# Fitting a helical minibinder to a DUF732 protein

The target, a DUF732 domain-containing protein from Acidimicrobiales: MTFRSLVLATVLVGGVLAGCGGDDRPSDAAWSVIWDGERGLVPTEAELTAGGRDLCDELVGLYRERFDDLMPTPSEGLDDAVDAWTEQAEQIAFECPTDPEILAAEYEALRRLEAEIDAGLAAG

The starting minibinder, 85 residues long: DPFDFLEVLRNNPGKSPEFYREKYNRMKEEVDENLDRAGEGLEELKEIVAETEDDEAKRFLEAMLIFMSRRRRRRLRKRARRRRR

Modelled complex:
């Protein structure tokens, strides 16, 4: 289910981006399917703690393969928010903090960015 | 030379994850400071990755290369949008 849904939505959006340098953007509804799939790749804070370095290493590989599928977004404002979100997720996986206070703060920042993206979608 | 820290990576870093984290943040700062110059640093990093024999170090350096190249591309795209406006 997850891969089939992501592939279908990605093909539609990715084809436009790869073939055109224009201003074609997906609708909020089409993009939200991609967003739900890609945000679901990020484990919870508890899962990351339990998975440790091995999970972080796996996530680095996963994120470098998948997060470009989020572009383009429905708007330039969402482009910027999604860029910030992906960079935060990438940084968490790369740094793989073991200090629980650092990890919690970084996850709070990540979840705040998710809320900003969700609010931007709802406003549109 | 703002990218002199990359030479340390070439000497078989075999270092703690803390060491790689520190270099990641320094590279991030250099990309943010000067997008055009950062291209030279990323090319140097690519060469370091190719020369790195330790599999674990190589994985960290490859991830740094990919993520920082994407960070630079995102910033260049944003700069281009501002210049059109």
């Amino acid at each position: 289910m997850t891969f089939r849904s992501l592939v279908l939505a990605t093909v539609l959006v990715g084809g436009v981006l790869a073939g055109c340098g224009g201003d074609d953007r997906p609708s909020d509804a089409a993009w939200s399917v991609i967003w739900d799939g890609e945000r679901g790749l990020v484990p919870t804070e508890a899962e990351l703690t339990a998975g440790g370095r091995d999970l972080c290493d796996e996530l680095v590989g996963l994120y470098r393969e998948r997060f470009d599928d989020l572009m383009p977004t429905p708007s330039e404002g969402l482009d910027d928010a999604v860029d910030a979100w992906t960079e935060q997720a990438e940084q968490i996986a790369f740094e793989c903090p073991t200090d629980p206070e650092i990890l919690a703060a970084e996850y709070e920042a990540l979840r705040r960015l998710e809320a900003e993206i969700d609010a931007g979608l709802a406003a549109g | 030379d703002p990218f002199d820290f990359l030479e340390v990576l070439r000497n078989n870093p075999g270092k703690s994850p803390e060491f790689y984290r520190e270099k990641y943040n320094r590279m991030k700062e250099e990309v943010d400071e000067n997008l055009d110059r950062a291209g030279e640093g990323l090319e140097e990093l690519k060469e370091i990755v190719a020369e790195t024999e330790d599999d674990e170090a190589k994985r960290f350096l490859e991830a740094m290369l990919i993520f920082m190249s994407r960070r630079r591309r995102r910033r260049l795209r944003k700069r281009a949008r501002r210049r059109r406006r």

The target site is mostly helical. Val60 and Phe94 form a hydrophobic patch bordered by Arg53, Asp57, Arg64 and Gln91, beside an acidic surface that includes Asp68, Glu76, Asp79, Asp80, Asp83, Glu87 and Glu90. The binder meets it with helices 2 and 4.

All structures and binding effects here are computed, and are best read as plausible estimates rather than measurements. Each mutant is made from, and compared with, the incumbent, the best design so far.

## The hydrophobic patch and its flanks

F67A+R84E gives a large predicted loss. In helix 4, the binder's Phe67 rests against target Val60, Arg64 and Glu90, whereas its Arg84 only grazes target Glu76. The mutant cannot be placed reliably, plausibly because alanine leaves the ring's space empty, although the charge reversal may contribute.

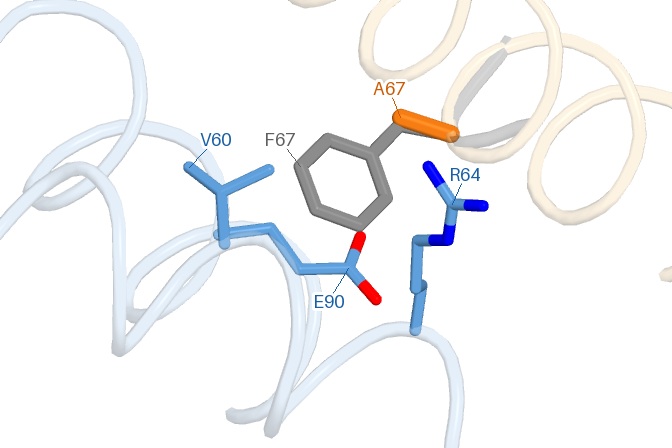
F67A on the earlier pose, with the old side chain gray, the new one orange, and target Val60, Arg64 and Glu90 blue. Throughout, dashed lines are the polar contacts of just the one model drawn; only those that persist from model to model count as bonds in the text.

F67L+R70Y+R74Y is strongly disfavored by the calculation. Besides shrinking binder Phe67, it removes the charges that link Arg70 to target Asp68 and Glu90, and Arg74 to target Asp83 and Glu87. Tyrosine cannot replace these salt bridges, which may explain why no dependable pose emerges.

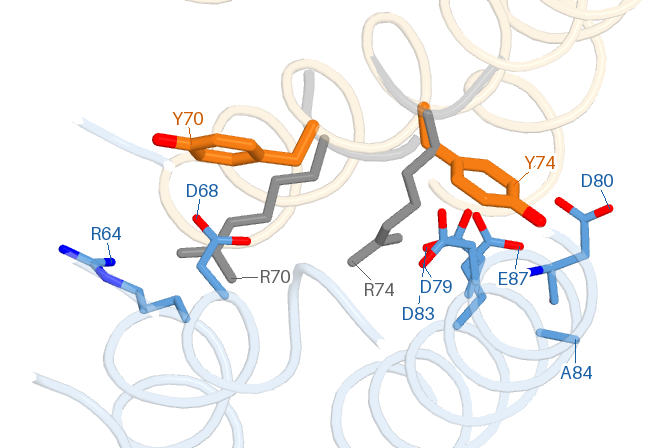
R70Y+R74Y on the earlier pose, near target residues including Asp68, Asp83 and Glu87.

P2I+A63I+K78R gives a large predicted gain. Binder Ala63 touched only target Phe94, while the larger isoleucine also reaches Val60. Binder Lys78 merely brushed target Asp80, while arginine forms salt bridges with Asp80 and Asp83. Position 2, in helix 1, makes no lasting contact. Fuller packing and better charge pairing could both help, and all three substitutions pass into the new incumbent.

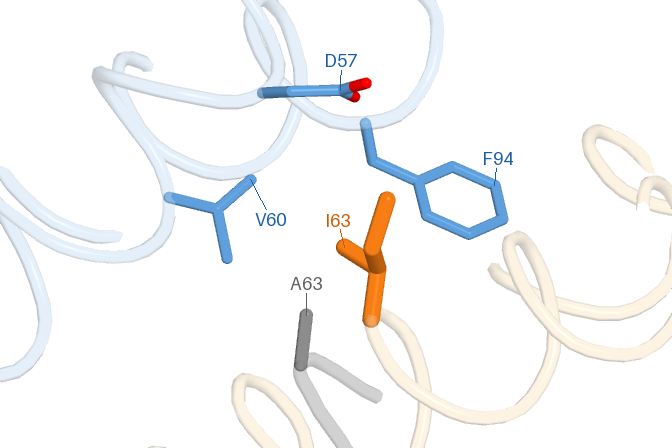
A63I with target Asp57, Val60 and Phe94.

V31I+A38S+F60L is computed to be unfavorable. Binder positions 31 and 38 lie off the interface, and Leu60 touches target Phe94 as phenylalanine did. Nearby, target Asp57 trades binder Arg59 for Arg21. Losing a ring-to-ring contact may matter, but so may changes within the binder's fold.

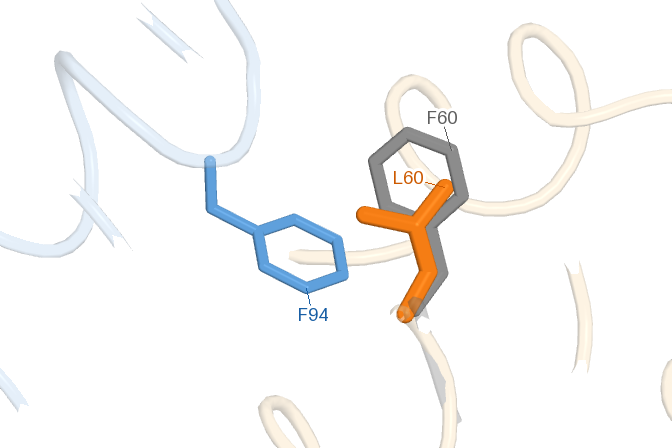
F60L beside target Phe94, with the old binder laid onto the new pose.

## The charged face of helix 4 and its neighbors

For Y20S+R59T+R77E, the predicted effect is strongly negative. Binder Tyr20 only skims target Phe94, but Arg59 pairs with target Asp57, and Arg77 with target Asp83. Removing one positive charge and reversing the other probably spoils the match to these acids, and the mutant's placement is uncertain.

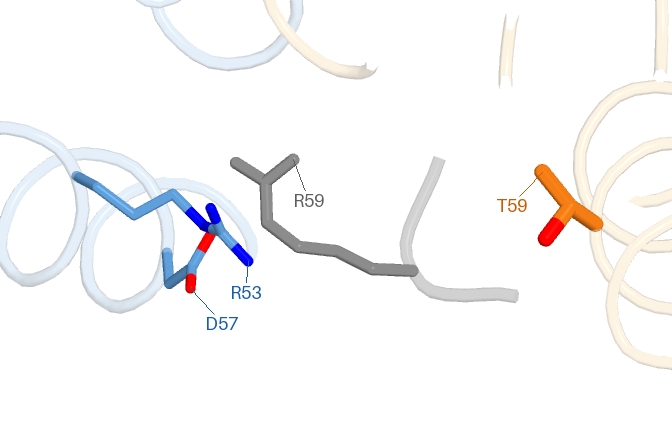
R59T on the earlier pose, with target Arg53 and Asp57.

R59K+R75Y brings a large predicted loss. The binder's arginines paired with target Asp57 and Glu87, respectively, and neither replacement holds a steady contact. The hydrophobic center also rearranges: binder Ile63 leaves target Phe94, and binder Phe67 leaves target Val60. Here, conserving the charge at position 59 does not conserve its salt bridge.

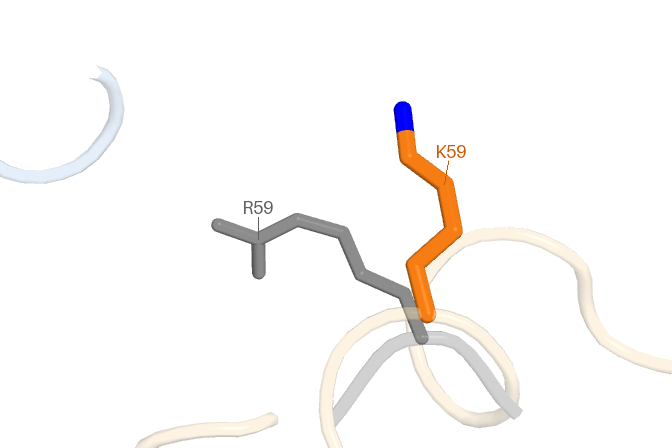
R59K, with the old binder laid onto the new pose and no target residue near enough to draw.

The calculation strongly disfavors N25D+R74Q. Binder Asn25, in helix 2, lightly touches target Gln91, while Arg74 now bridges target Glu87 and Glu90. Both substitutions make the binder more negative opposite an acidic target, a likely reason that no convincing complex results.

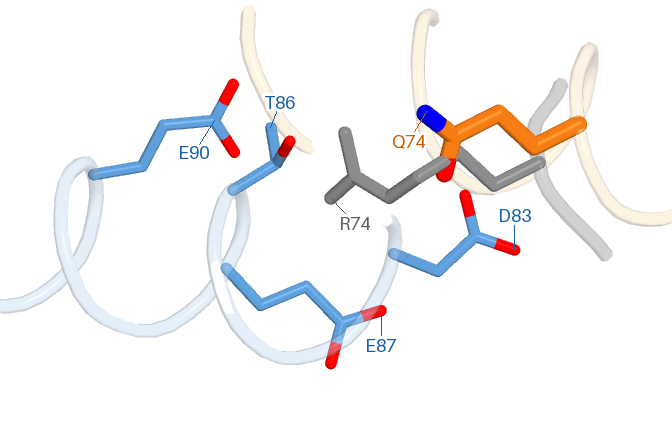
R74Q with target Asp83, Thr86, Glu87 and Glu90.

R21I+M64A+R81A is computed to be highly unfavorable. Binder Arg21 lies against target Glu95, Met64 against target Phe94, and Arg81 pairs with target Asp79 and Asp80. The mutant has no clear pose, perhaps because it gives up nonpolar bulk and charge pairing at once.

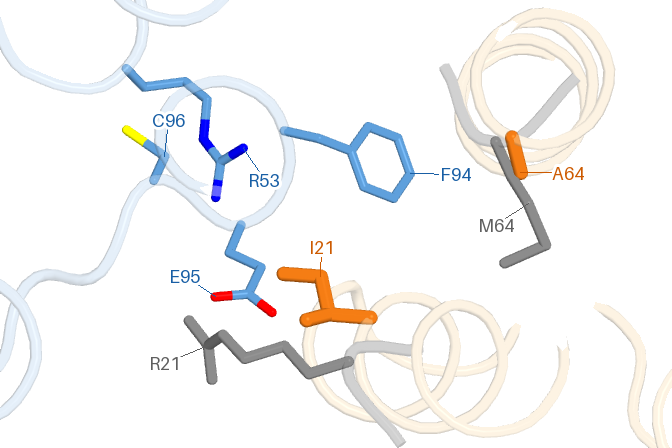
R21I+M64A with target Arg53, Phe94, Glu95 and Cys96.

R59A+R70E+R78F produces a large predicted loss. The replaced arginines span the site, pairing with target Asp57 at one end, Asp68 and Glu90 in the middle, and Asp80 and Asp83 beyond. None of the new side chains can do this, and binder Glu70 probably adds repulsion. The pose is unresolved.

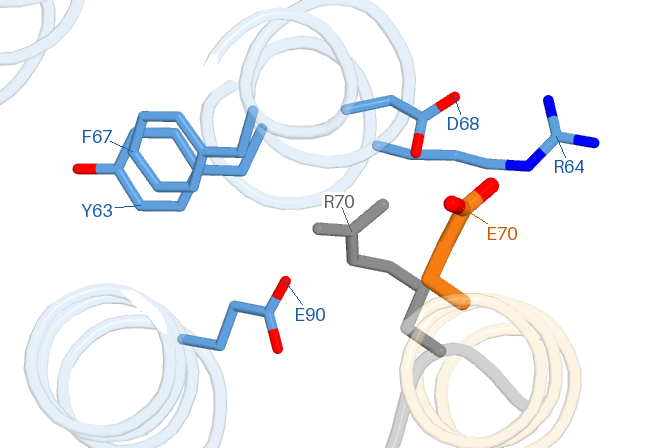
R70E with target Tyr63, Arg64, Phe67, Asp68 and Glu90.

With I2P+K15R+R75W, the predicted effect is strongly negative. Of these binder positions, only Arg75 has a steady partner, target Glu87. A bulky, neutral tryptophan suits that carboxylate poorly and may be why the mutant cannot be positioned, though indirect effects from positions 2 and 15 remain possible.

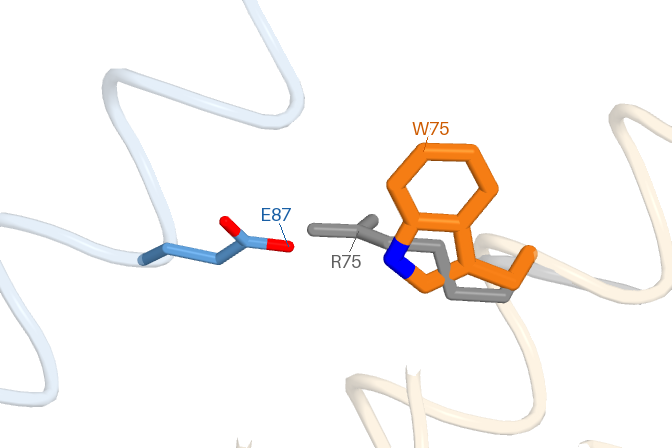
R75W on the earlier pose, beside target Glu87.

## Helix 2 and the middle of helix 4

Y24Q+I66Y is heavily disfavored by the calculation. Binder Tyr24 lay against target Gln91 and Phe94, whereas glutamine only hydrogen-bonds to Gln91. At binder position 66, tyrosine keeps target Arg64 but exchanges Val60 for Glu90. The pose shifts, possibly because both sides of the hydrophobic patch lose cover.

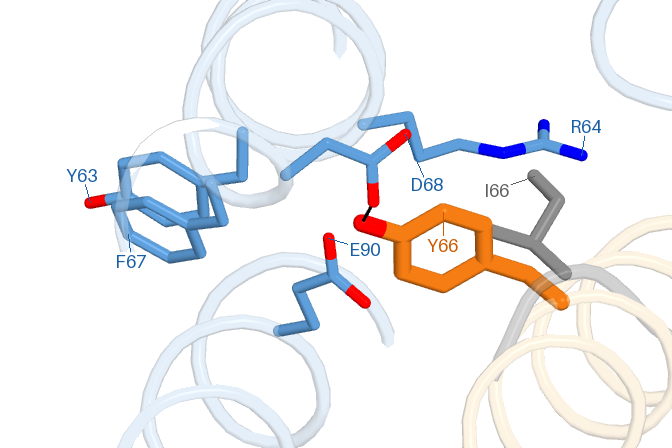
I66Y near target Tyr63, Arg64, Phe67, Asp68 and Glu90, with the old binder laid onto the new pose.

R70Y+R81K leads to a large predicted loss. Binder Tyr70 nestles against target Phe67 and Asp68 and hydrogen-bonds to their backbone, but lacks arginine's salt bridges. Binder Lys81 lets go of target Asp79 and Asp80 and just reaches Pro72. The new contacts apparently do not repay the lost ion pairs.

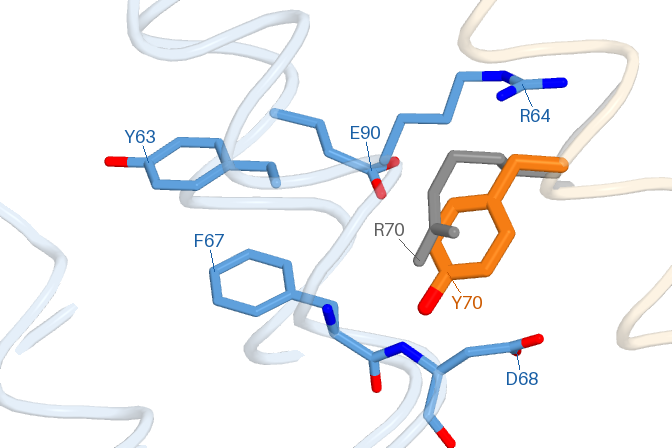
R70Y with target Tyr63, Arg64, Phe67, Asp68 and Glu90.

K28T+E56N+R78D is computed to be very unfavorable. Binder Lys28 hydrogen-bonds to target Gln91, Glu56 pairs with target Arg53, and Arg78 with target Asp80 and Asp83. All three replacements are shorter, and aspartate would face like charges, which could account for the lack of a trustworthy pose.

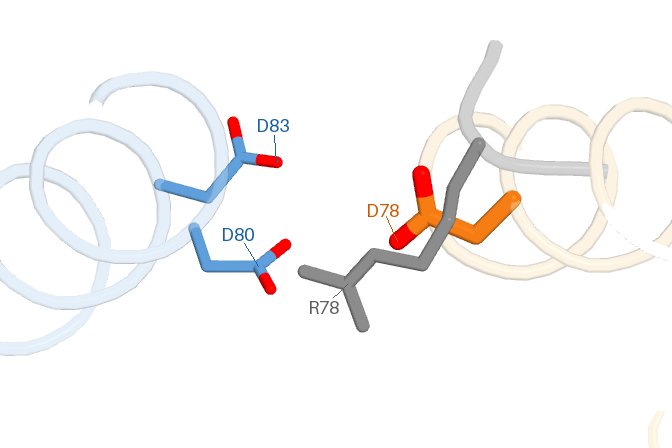
R78D with target Asp80 and Asp83.

The predicted effect of M64L+R70N+R75E is strongly negative. Binder Leu64 preserves methionine's contact with target Phe94. Binder Asn70, however, offers a hydrogen bond to target Glu90 in place of salt bridges, and Glu75 disengages from target Glu87. The charge changes therefore seem the likelier cause.

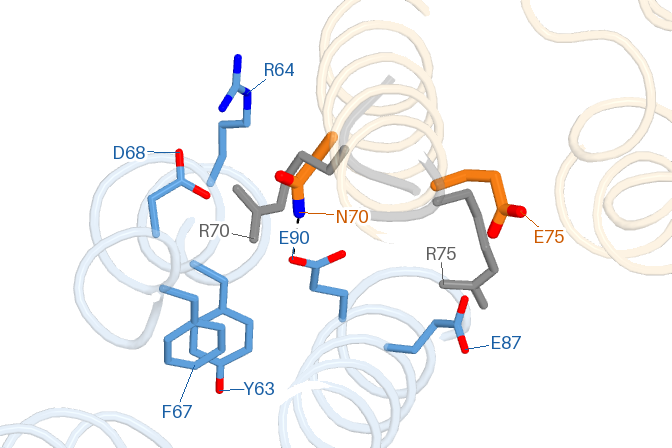
R70N+R75E near target residues including Arg64, Asp68, Glu87 and Glu90.

## The rim and center of the interface

E62R+R73A is computed to be favorable. Binder position 62 has no steady target contact before or after, and Ala73 gives up arginine's salt bridge to target Asp68, so the contacts do not explain the result. Replacing an acid with a base might improve long-range attraction. Both substitutions join the incumbent.

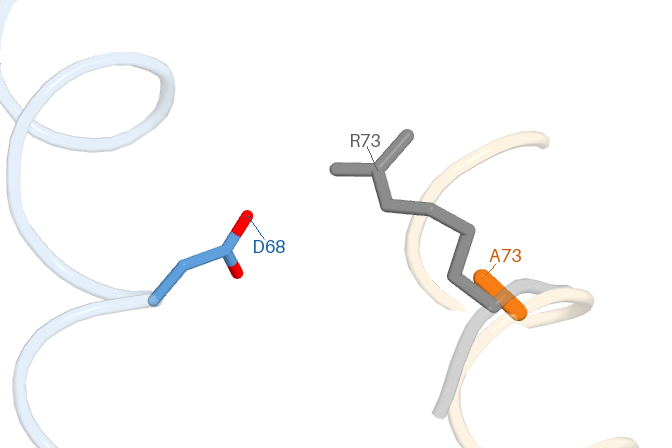
R73A beside target Asp68.

For E53D+R59K+I63A, the predicted effect is about neutral, and the incumbent stays. Binder position 53, in a loop, remains out of contact. Binder Lys59 keeps the salt bridge to target Asp57 this time, and Ala63 touches target Val60 and Phe94 as isoleucine did. This hints that R59K alone did not cause the earlier loss, nor A63I alone the earlier gain, although the backgrounds differ.

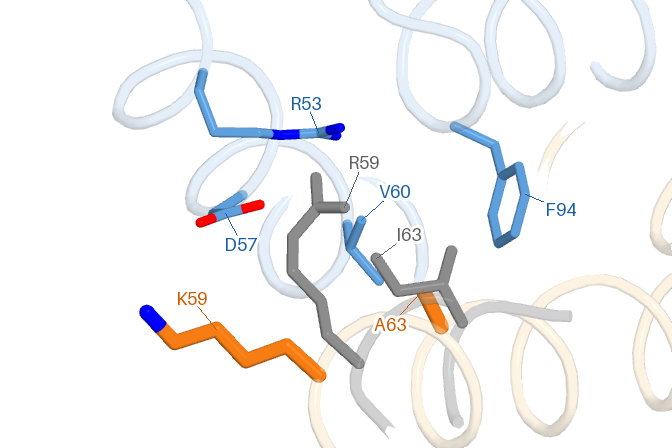
I63A+R59K with target Arg53, Asp57, Val60 and Phe94.

K28N+F60W+F67R gives a large predicted loss. It shortens binder Lys28, the partner of target Gln91, and enlarges binder Phe60 beside target Phe94. It also puts a charge where binder Phe67 meets target Val60, Glu90 and Phe94. Crowding or partial burial of that charge may be why no credible pose is found.

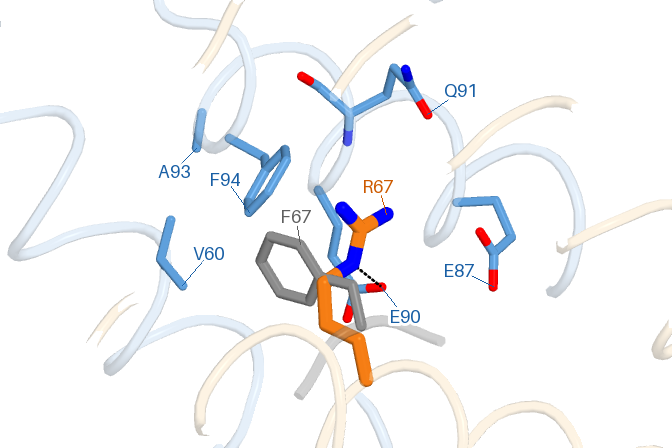
F67R with target Val60, Glu87, Glu90, Gln91, Ala93 and Phe94.

## The interface as a whole

The best design carries P2I+E62R+A63I+R73A+K78R, with a confidently modelled interface and a large predicted gain over the start.

Its sequence: DIFDFLEVLRNNPGKSPEFYREKYNRMKEEVDENLDRAGEGLEELKEIVAETEDDEAKRFLRIMLIFMSRRRARRLRRRARRRRR

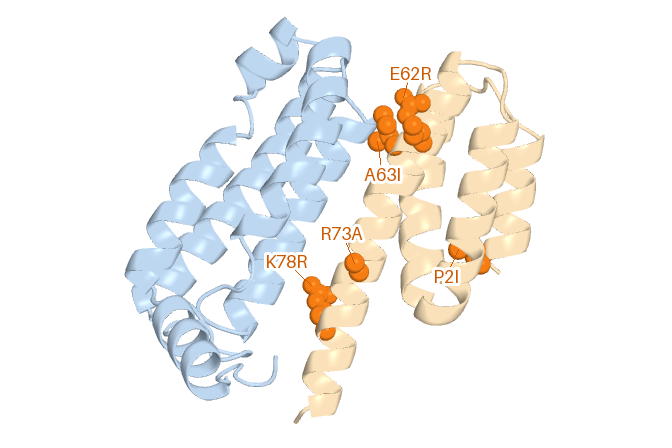
The final complex, with the target pale blue, the binder pale orange and side chains that differ from the start as orange spheres.

The predictions favor a binder that surrounds the target's Val60 and Phe94 patch with aromatic and nonpolar side chains. Binder Tyr24, Phe60, Met64 and Phe67 fill this role, with Ile66 alongside and either isoleucine or alanine at position 63. At the edge, binder Asn25 and Lys28 hydrogen-bond to target Gln91, Glu56 pairs with target Arg53, and a positive residue at position 59 meets target Asp57.

Along the target's acidic surface, they favor arginines at binder positions 70, 74, 75, 77, 78 and 81, although the loss of Arg73 is tolerated. Because every mutant combines substitutions, these preferences are inferred from the overall pattern. That pattern argues against neutral or acidic replacements in the arginine row, against shrinking or charging binder Phe67, and against any change that uncovers the hydrophobic patch.